Designing an antibody against a Streptomyces nucleotidyltransferase domain protein

A tyrosine at the end of a helix is the landmark of this site on a Streptomyces nucleotidyltransferase domain-containing protein. The helix offers leucines and a phenylalanine, and the loops on either side carry arginines. The binder is an antibody Fv, numbered sequentially along each chain. All structures and binding outcomes here are computed, and none is measured.

The target: MKRERATTLLNDMLDRLEKGAWPLDLVDKILVFGSYARGALNPSDVDLVVEHRRDDRLTSEFLHALSYGRDPSASMKRALKGNSSGLQIHFGERKTLEAEGFELTPLWNRGEPIGAARARLAAARARGAPG

The starting binder: VH: EVKLEESGGGLVQAGGSMKLSCVASGFTDTKLRMNWVRQSPEKGLEWVAEIKNKDNGYATHYAESVKGRFSISRDDSRSTVYLQMNNLRAEDTGIYYCTRLHFKDGQFYSYWGQGTSVTVSS VL: DIVLTQSPASLAVSPGQRATISCRPSESFSDFGFDLLNWFQQKPGQPPKLLIYAANKLASGVPARFTGSGSGTDFSLNIHPMEEDDIAMYFCQQISTTPWTFGGGTKLEIK

Co-folded model of the target and the binder:
């Protein structure tokens, strides 16, 4: 996809995060890595690391999904991605990715206004580097 | 009353084959993921294999120690899960349990059968 | 694979006293932010019976004297007050990542 579209997908996700409907009200931290984070003009997708809390509802959905062998993270992924497949969501992988040499760039932390994350996206538009 | 019953165990020579069965009764949900777990004095409790439901393409996963030798399958019309065991080794000796996880009505259940004994003689 | 190290291997406790069993994973196994650690009781000639799920949730029909706690790489099962009916083997299990793995077991006896 073009970088402009990738940035649009991220801003749409930030809009949903700002509204804070469950389960997005559980999200505490979002980091970006991969070709988009390195400034690629045509990233294939946008790689995100998401850190979140849990509540009784999320726990119940997780345990229910285990019973049937379904993706237990489906509700959170759907809420983050919306109707697009361009975002690649990673949970619980921060340390592993760092150990493998990936550079994780903070996008948003709970407690800061969503506008800070939008400003980071605007500042990190493109570096002209290939993916 | 929910119940899991394993059968098909016994004595077998090393290099031989054996097929275990697990019949479920009293369950109203046939879409649960199913597992085999074995127990021996030497290795304790050891997960062996899983099979997912039709909606997940009956996907299977195996412990490394049995991969290529064991095959899990299910027949939902008979509420039965199978474990085909080939090229058996002494270290496959143990009690084999079929097990299921079920979260319903706010409670988490781990169902186990009584087990079937497998002895692999050398 | 996630190795679960239980300690002690054997424990003798007087009736009415407190028994504490430790389970230490070789690494954190959080999946989607959950530590899916179970505790089982096993009596001779019987299959394992679930006591605690998701580290600290009591299974249906299990007495409140069983308590699970911990997170990350340090989990415990606590039994207080200890009763004669609690003589058994105890196992922890993680179901967060495949392969599912079990602790080596702790034998609990009356002192």
């Amino acid at each position: 996809m073009k970088r402009e579209r990738a940035t649009t997908l991220l801003n749409d996700m930030l809009d949903r995060l700002e509204k804070g409907a469950w389960p997005l009200d559980l999200v505490d931290k979002i980091l970006v890595f991969g070709s988009y984070a390195r400034g690629a003009l045509n990233p294939s997708d946008v790689d995100l690391v998401v850190e979140h809390r849990r509540d009784d509802r999320l726990t119940s959905e997780f345990l229910h999904a285990l019973s049937y062998g379904r993706d237990p993270s489906a509700s959170m992924k759907r809420a983050l991605k919306g109707n697009s497949s361009g975002l690649q969501i990673h949970f619980g992988e921060r340390k592993t990715l760092e150990a493998e040499g990936f550079e994780l760039t903070p996008l948003w932390n709970r407690g800061e206004p969503i506008g800070a994350a939008r400003a980071r996206l605007a500042a990190a538009r493109a570096r002209g580097a290939p993916g | 009353e929910v119940k899991l019953e394993e059968s098909g165990g016994g004595l077998v020579q090393a290099g031989g084959s054996m097929k275990l069965s697990c019949v479920a009764s009293g369950f109203t949900d046939t879409k649960l993921r199913m597992n085999w777990v074995r127990q021996s004095p030497e290795k304790g409790l050891e997960w062996v294999a899983e099979i997912k439901n039709k909606d997940n393409g009956y996907a299977t996963h195996y412990a490394e120690s049995v991969k290529g030798r064991f095959s899990i399958s299910r027949d939902d019309s008979r509420s039965t899960v199978y474990l085909q065991m080939n090229n058996l080794r002494a270290e496959d000796t143990g009690i084999y349990y079929c097990t299921r996880l079920h979260f319903k009505d706010g409670q988490f259940y781990s169902y186990w059968g009584q087990g079937t004994s497998v002895t692999v003689s050398s | 694979d996630i190795v679960l190290t239980q300690s002690p291997a054997s424990l003798a406790v007087s009736p009415g006293q407190r028994a504490t069993i430790s389970c230490r994973p070789s690494e954190s196994f959080s999946d989607f932010g959950f530590d899916l650690l179970n505790w089982f009781q096993q009596k001779p000639g019987q299959p394992p019976k679930l006591l605690i799920y998701a580290a600290n949730k009591l299974a249906s029909g299990v007495p409140a004297r069983f308590t699970g706690s911990g997170s990350g790489t340090d989990f415990s099962l606590n039994i207080h007050p200890m009763e004669e009916d609690d003589i058994a083997m105890y196992f922890c299990q993680q179901i967060s990542t495949t392969p599912w793995t079990f602790g080596g077991g702790t034998k609990l006896e009356i002192k």

Residues marked VH or VL belong to the binder, and all others to the target. Each mutant is made from the incumbent, the best design so far, and compared with it.

Do VH K31R, VH R33W and VL F32W make a weaker predicted binder? VH K31 rests on Y68, VH R33 hydrogen-bonds to the backbones of L66 and S67, and VL F32 nestles among H52, L58, F62, F91 and their neighbours. Yes, a far weaker one. No reliable pose emerges, perhaps because the tryptophans are too bulky.

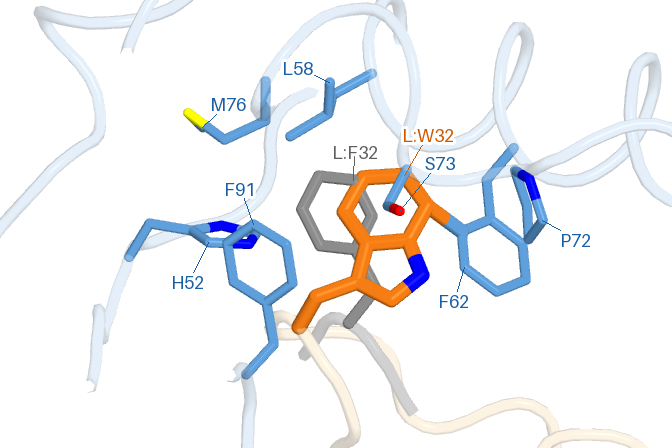
VL F32W beside target H52, L58, F62 and F91, with the old side chain gray, the new one orange and target residues blue. Dashes in these pictures mark polar contacts in a single prediction; the discussion ignores those that don't recur across predictions.

Would a mutant with VL F34I, L36H and Y53L bind better or worse in the model? VL F34 lies against R54, L58, T59 and F62, VL L36 against F62 and L66, and VL Y53 against L63. Far worse. The complex cannot be placed with confidence, possibly because so much of the helix's hydrophobic cover changes at once.

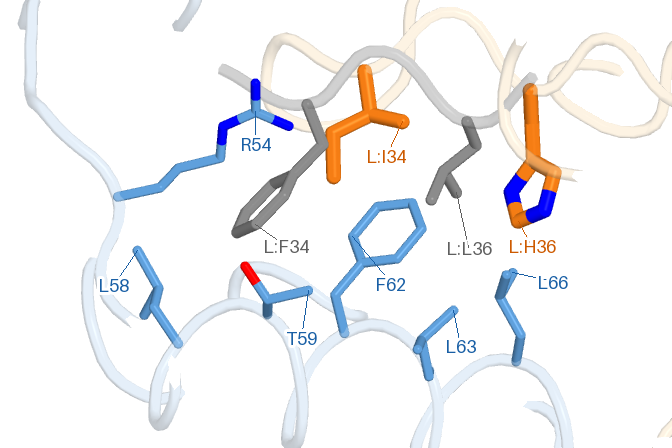
VL F34I and L36H with target R54, L58, T59, F62, L63 and L66.

Say we introduce VL D35V, where the aspartate has no lasting contact, and VL I95W, where the isoleucine grazes L66. Gain, loss or no real change? A predicted loss. The tryptophan packs against L66 and the valine stays clear of the target, so the contacts do not explain it.

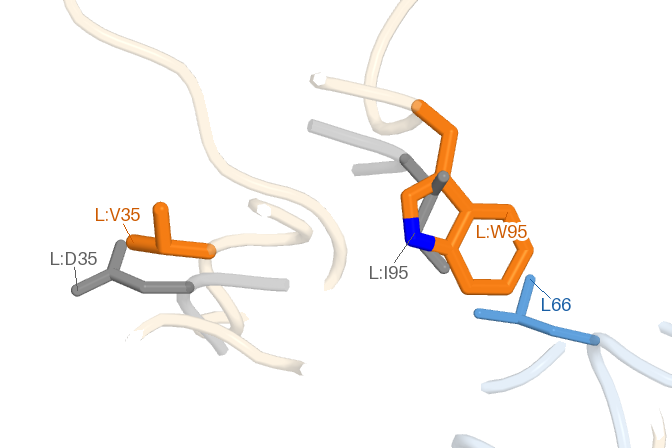
VL I95W and D35V with target L66.

How do VH H102S and VL Y53K affect the bound state? The histidine only brushes S67 and Y68, while the tyrosine leans on L63. The modelled complex is greatly destabilised, and its pose becomes uncertain. A charged lysine may be a poor neighbour for L63, though the serine could share the blame.

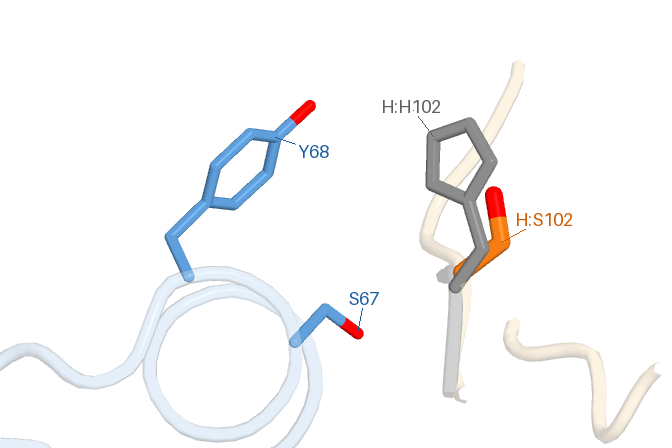
VH H102S with target S67 and Y68.

Do VH N53R, VH N56T and VL L36N bring a gain of affinity? Both original asparagines hydrogen-bond to the Y68 backbone, and the leucine touches F62 and L66. No, predicted affinity falls. Both bonds vanish, VL N36 reaches only F62, and VH R53 sits near the like charge of R70. These costs seem to outweigh a new salt bridge from VH D55 to R70.

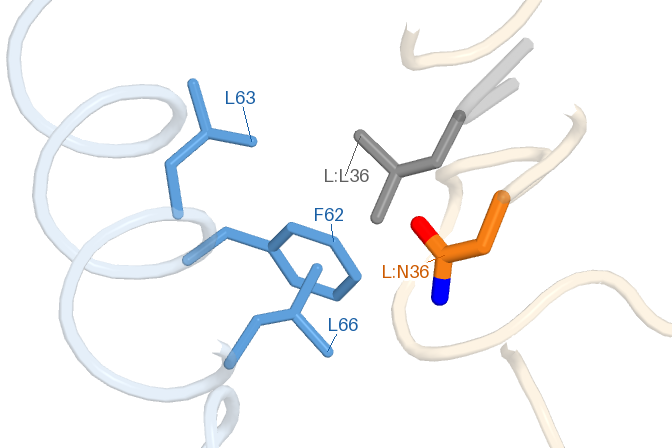
VL L36N with target F62, L63 and L66.

Is binding preserved, improved or reduced after VH R33T and VL I95W? The arginine bonds to L66 and S67 and touches G69, and the isoleucine just reaches L66. Reduced, by prediction. VH T33 keeps only the backbone bond to S67, while the tryptophan covers L63 and L66. Both mutants carrying that tryptophan lose, which casts suspicion on it without isolating it.

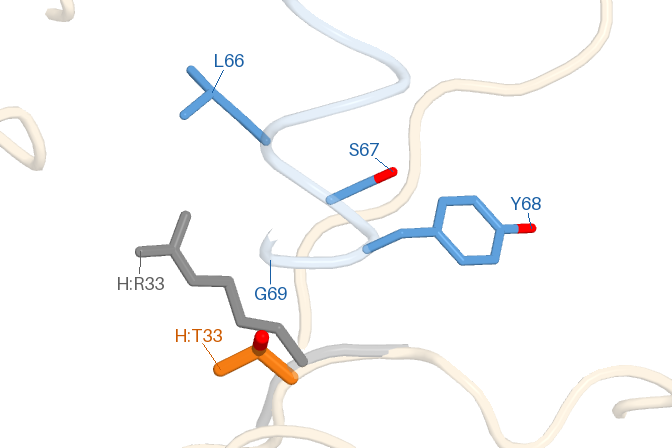
VH R33T with target L66, S67, Y68 and G69.

Might VL D31E and F32Y weaken binding? The aspartate touches F62, and the phenylalanine occupies the patch around H52, L58 and F91. Not weaker, just about equivalent in the prediction. The tyrosine leaves that patch and touches only G92. The glutamate bonds to the G92 backbone and forms a salt bridge with R94, which may compensate.

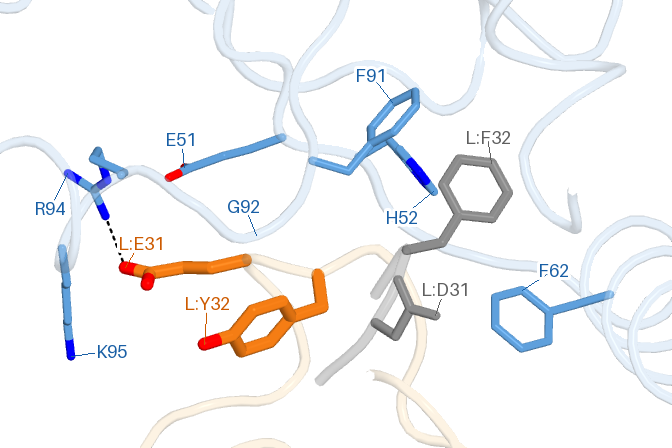
VL F32Y and D31E with target H52, F62, F91, G92, R94 and K95.

Would VH K31G with VL G33F fare better or worse than the incumbent? The lysine lies on Y68, and the glycine skims R54. Neither, as computed binding is about the same. VH G31 scarcely meets Y68, while VL F33 packs against R54 and F62. Nearby contacts come and go, so gains and losses probably cancel.

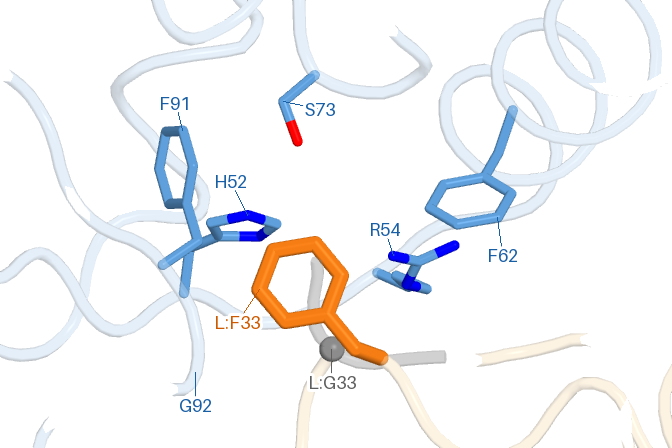
VL G33F with target H52, R54, F62 and F91.

Suppose we make VH K31M and N56Y, replacing the lysine on Y68 and an asparagine bonded to its backbone. Gain, loss or neither? A modelled loss. The methionine finds no steady partner, and the tyrosine lies on G69 and R70. Giving up both contacts with Y68 may be the cost.

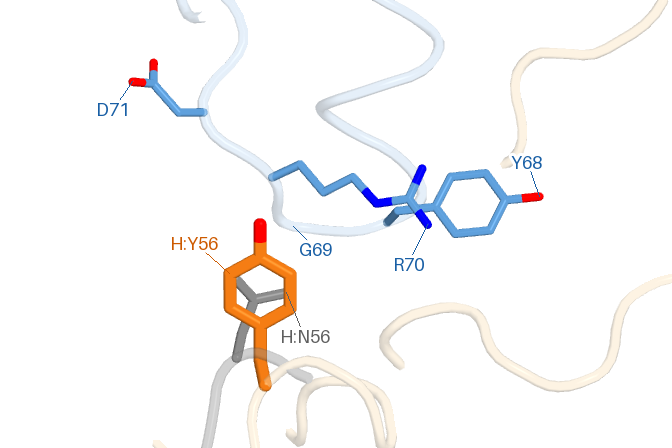
VH N56Y with target Y68, G69 and R70.

What do VH N56L, VH F103E and VL F32S do to the bound state? VH N56 bonds to the Y68 backbone, VH F103 lies along S60, L63 and H64, and VL F32 fills the patch by F62 and F91. The predicted complex is stabilised, and this mutant becomes the incumbent with all three replacements. VH E103 keeps the old packing and adds a hydrogen bond to H64, a plausible source of the gain. VH L56 rests on G69 and R70. VL S32 touches only F62, but VL D35 now pairs with R54.

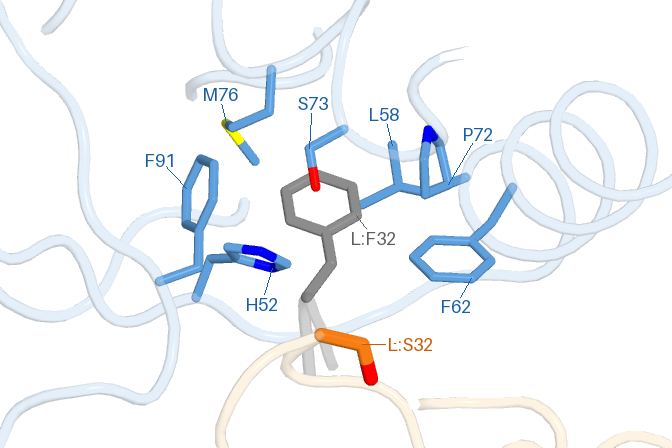
VL F32S with target H52, L58, F62 and F91.

Do VH D29S and K31H raise affinity? Both old residues pack against Y68, and the aspartate also hydrogen-bonds to it. No, predicted affinity drops sharply. The histidine still touches Y68, but the serine loses hold, suggesting that the aspartate's bond matters.

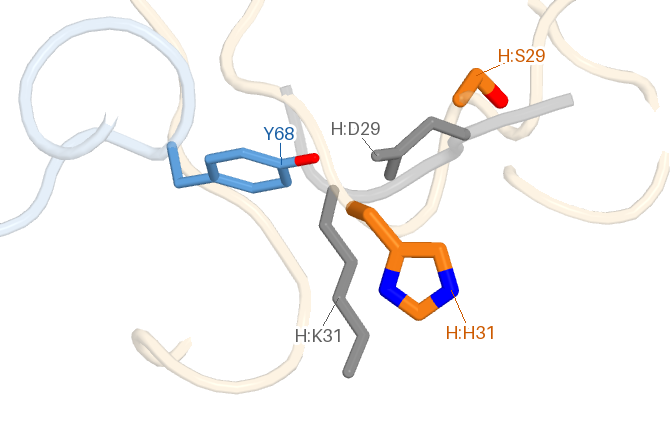
VH K31H and D29S with target Y68.

Is binding preserved, improved or reduced with VH F108L, VL S32M and VL F34L? VH F108 touches L63, VL S32 touches F62, and VL F34 spans H52, R54, L58, T59 and F62. Improved in the model, so all three pass into a new incumbent. Both leucines make less contact than the rings did, but the methionine reaches E51, H52 and F91, and VL D31 takes over the salt bridge to R54. Flexible, nonpolar side chains may let this VL loop settle better.

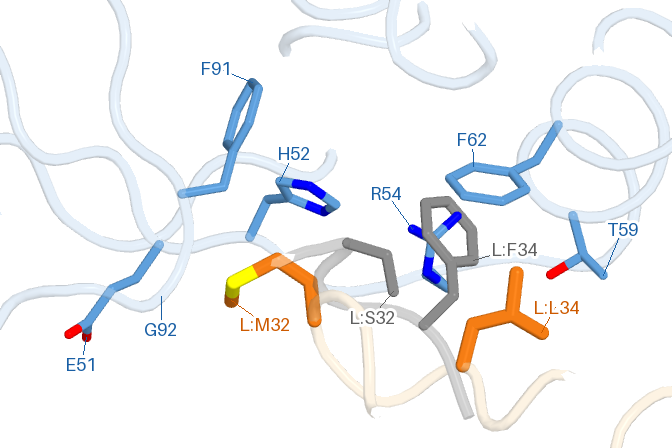
VL F34L and S32M with target E51, H52, R54, T59, F62 and F91.

Do VH D29E, VH R33S and VL M32D yield a weaker binder? The aspartate holds Y68, the arginine runs along L66, S67 and G69, and the methionine lies on E51, H52 and F91. Yes, a much weaker one by prediction. VH E29 keeps its bond to Y68, and VH S33 bonds to the S67 and G69 backbones. VL D32 adds hydrogen bonds to H52 and G92, yet trading nonpolar packing for a negative charge near E51 may be costly.

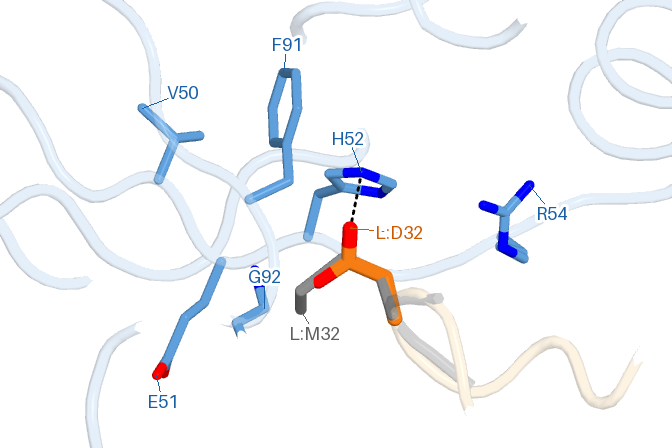
VL M32D with target E51, H52, R54, F91 and G92.

Would VH E103L with VL Y53V bind better or worse? The glutamate hydrogen-bonds to H64, and the tyrosine covers L63. Far worse, the model predicts. The leucine keeps the packing but cannot make that bond, and the valine falls short of L63. Either loss could be responsible.

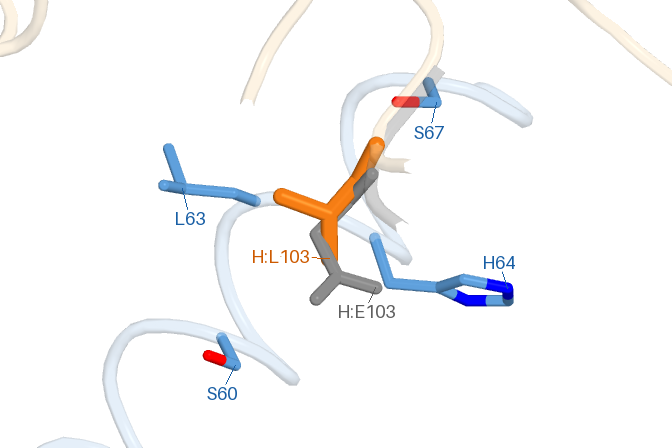
VH E103L with target S60, L63, H64 and S67.

Say we pair VH R33S with VL L36Y, where the arginine meets L66, S67 and G69 and the leucine touches F62 and L66. Gain, loss or no real change? A predicted gain, and both replacements are kept. The pose shifts, and the tyrosine spreads across R54, T59, F62 and L63, while the VL G33 and D35 backbones bond to H52 and R54. The serine makes the same bonds as in its earlier, losing mutant, so the tyrosine is the likelier driver, though it is never tested alone.

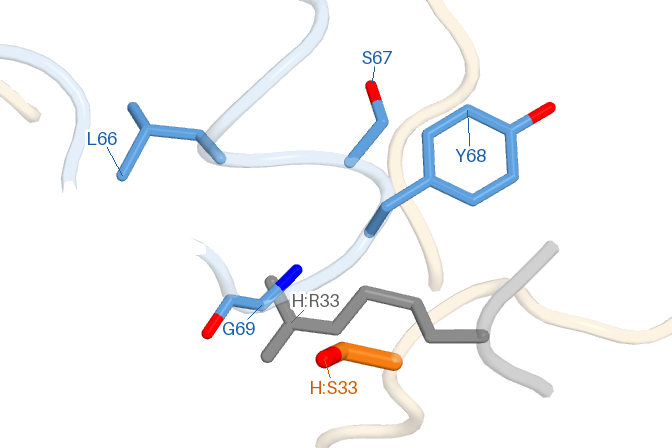
VH R33S with target L66, S67, Y68 and G69.

This mutant is the best overall, with a confidently modelled interface and far better predicted binding than the start. It carries VH R33S, N56L, F103E and F108L, and VL F32M, F34L and L36Y.

Its sequence: VH: EVKLEESGGGLVQAGGSMKLSCVASGFTDTKLSMNWVRQSPEKGLEWVAEIKNKDLGYATHYAESVKGRFSISRDDSRSTVYLQMNNLRAEDTGIYYCTRLHEKDGQLYSYWGQGTSVTVSS VL: DIVLTQSPASLAVSPGQRATISCRPSESFSDMGLDYLNWFQQKPGQPPKLLIYAANKLASGVPARFTGSGSGTDFSLNIHPMEEDDIAMYFCQQISTTPWTFGGGTKLEIK

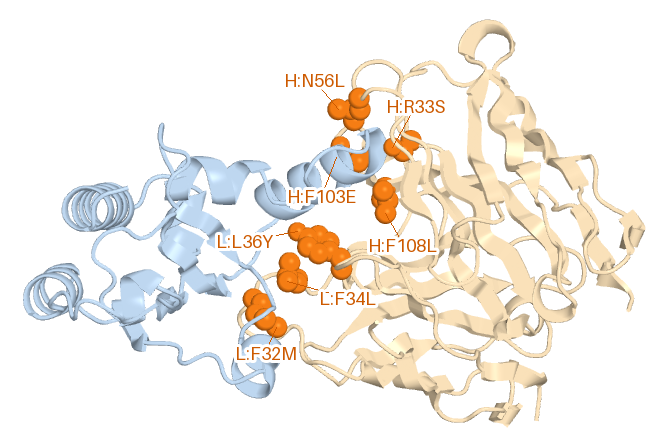
The final complex, with the target pale blue, the binder pale orange and side chains that differ from the start as orange spheres.

What does this target want? Replacements always come in groups here, so each preference is an inference. At the end of the helix, the predictions favor VH D29 bonded to Y68, and a backbone bond from VH position 33 to S67, where serine can suffice. Along the helix, they favor a glutamate at VH 103 that both packs and bonds to H64, and tyrosines at VL 36 and 53 covering F62 and L63. Near H52 and F91, they favor methionine and leucine at VL 32 and 34, in a loop whose backbone can bond to H52 and R54.

The predictions discourage shortening VH D29, replacing VL Y53, adding positive charge beside R70, and putting aspartate at VL 32 or tryptophan at VL 32 or 95. More contact alone does not ensure better predicted binding.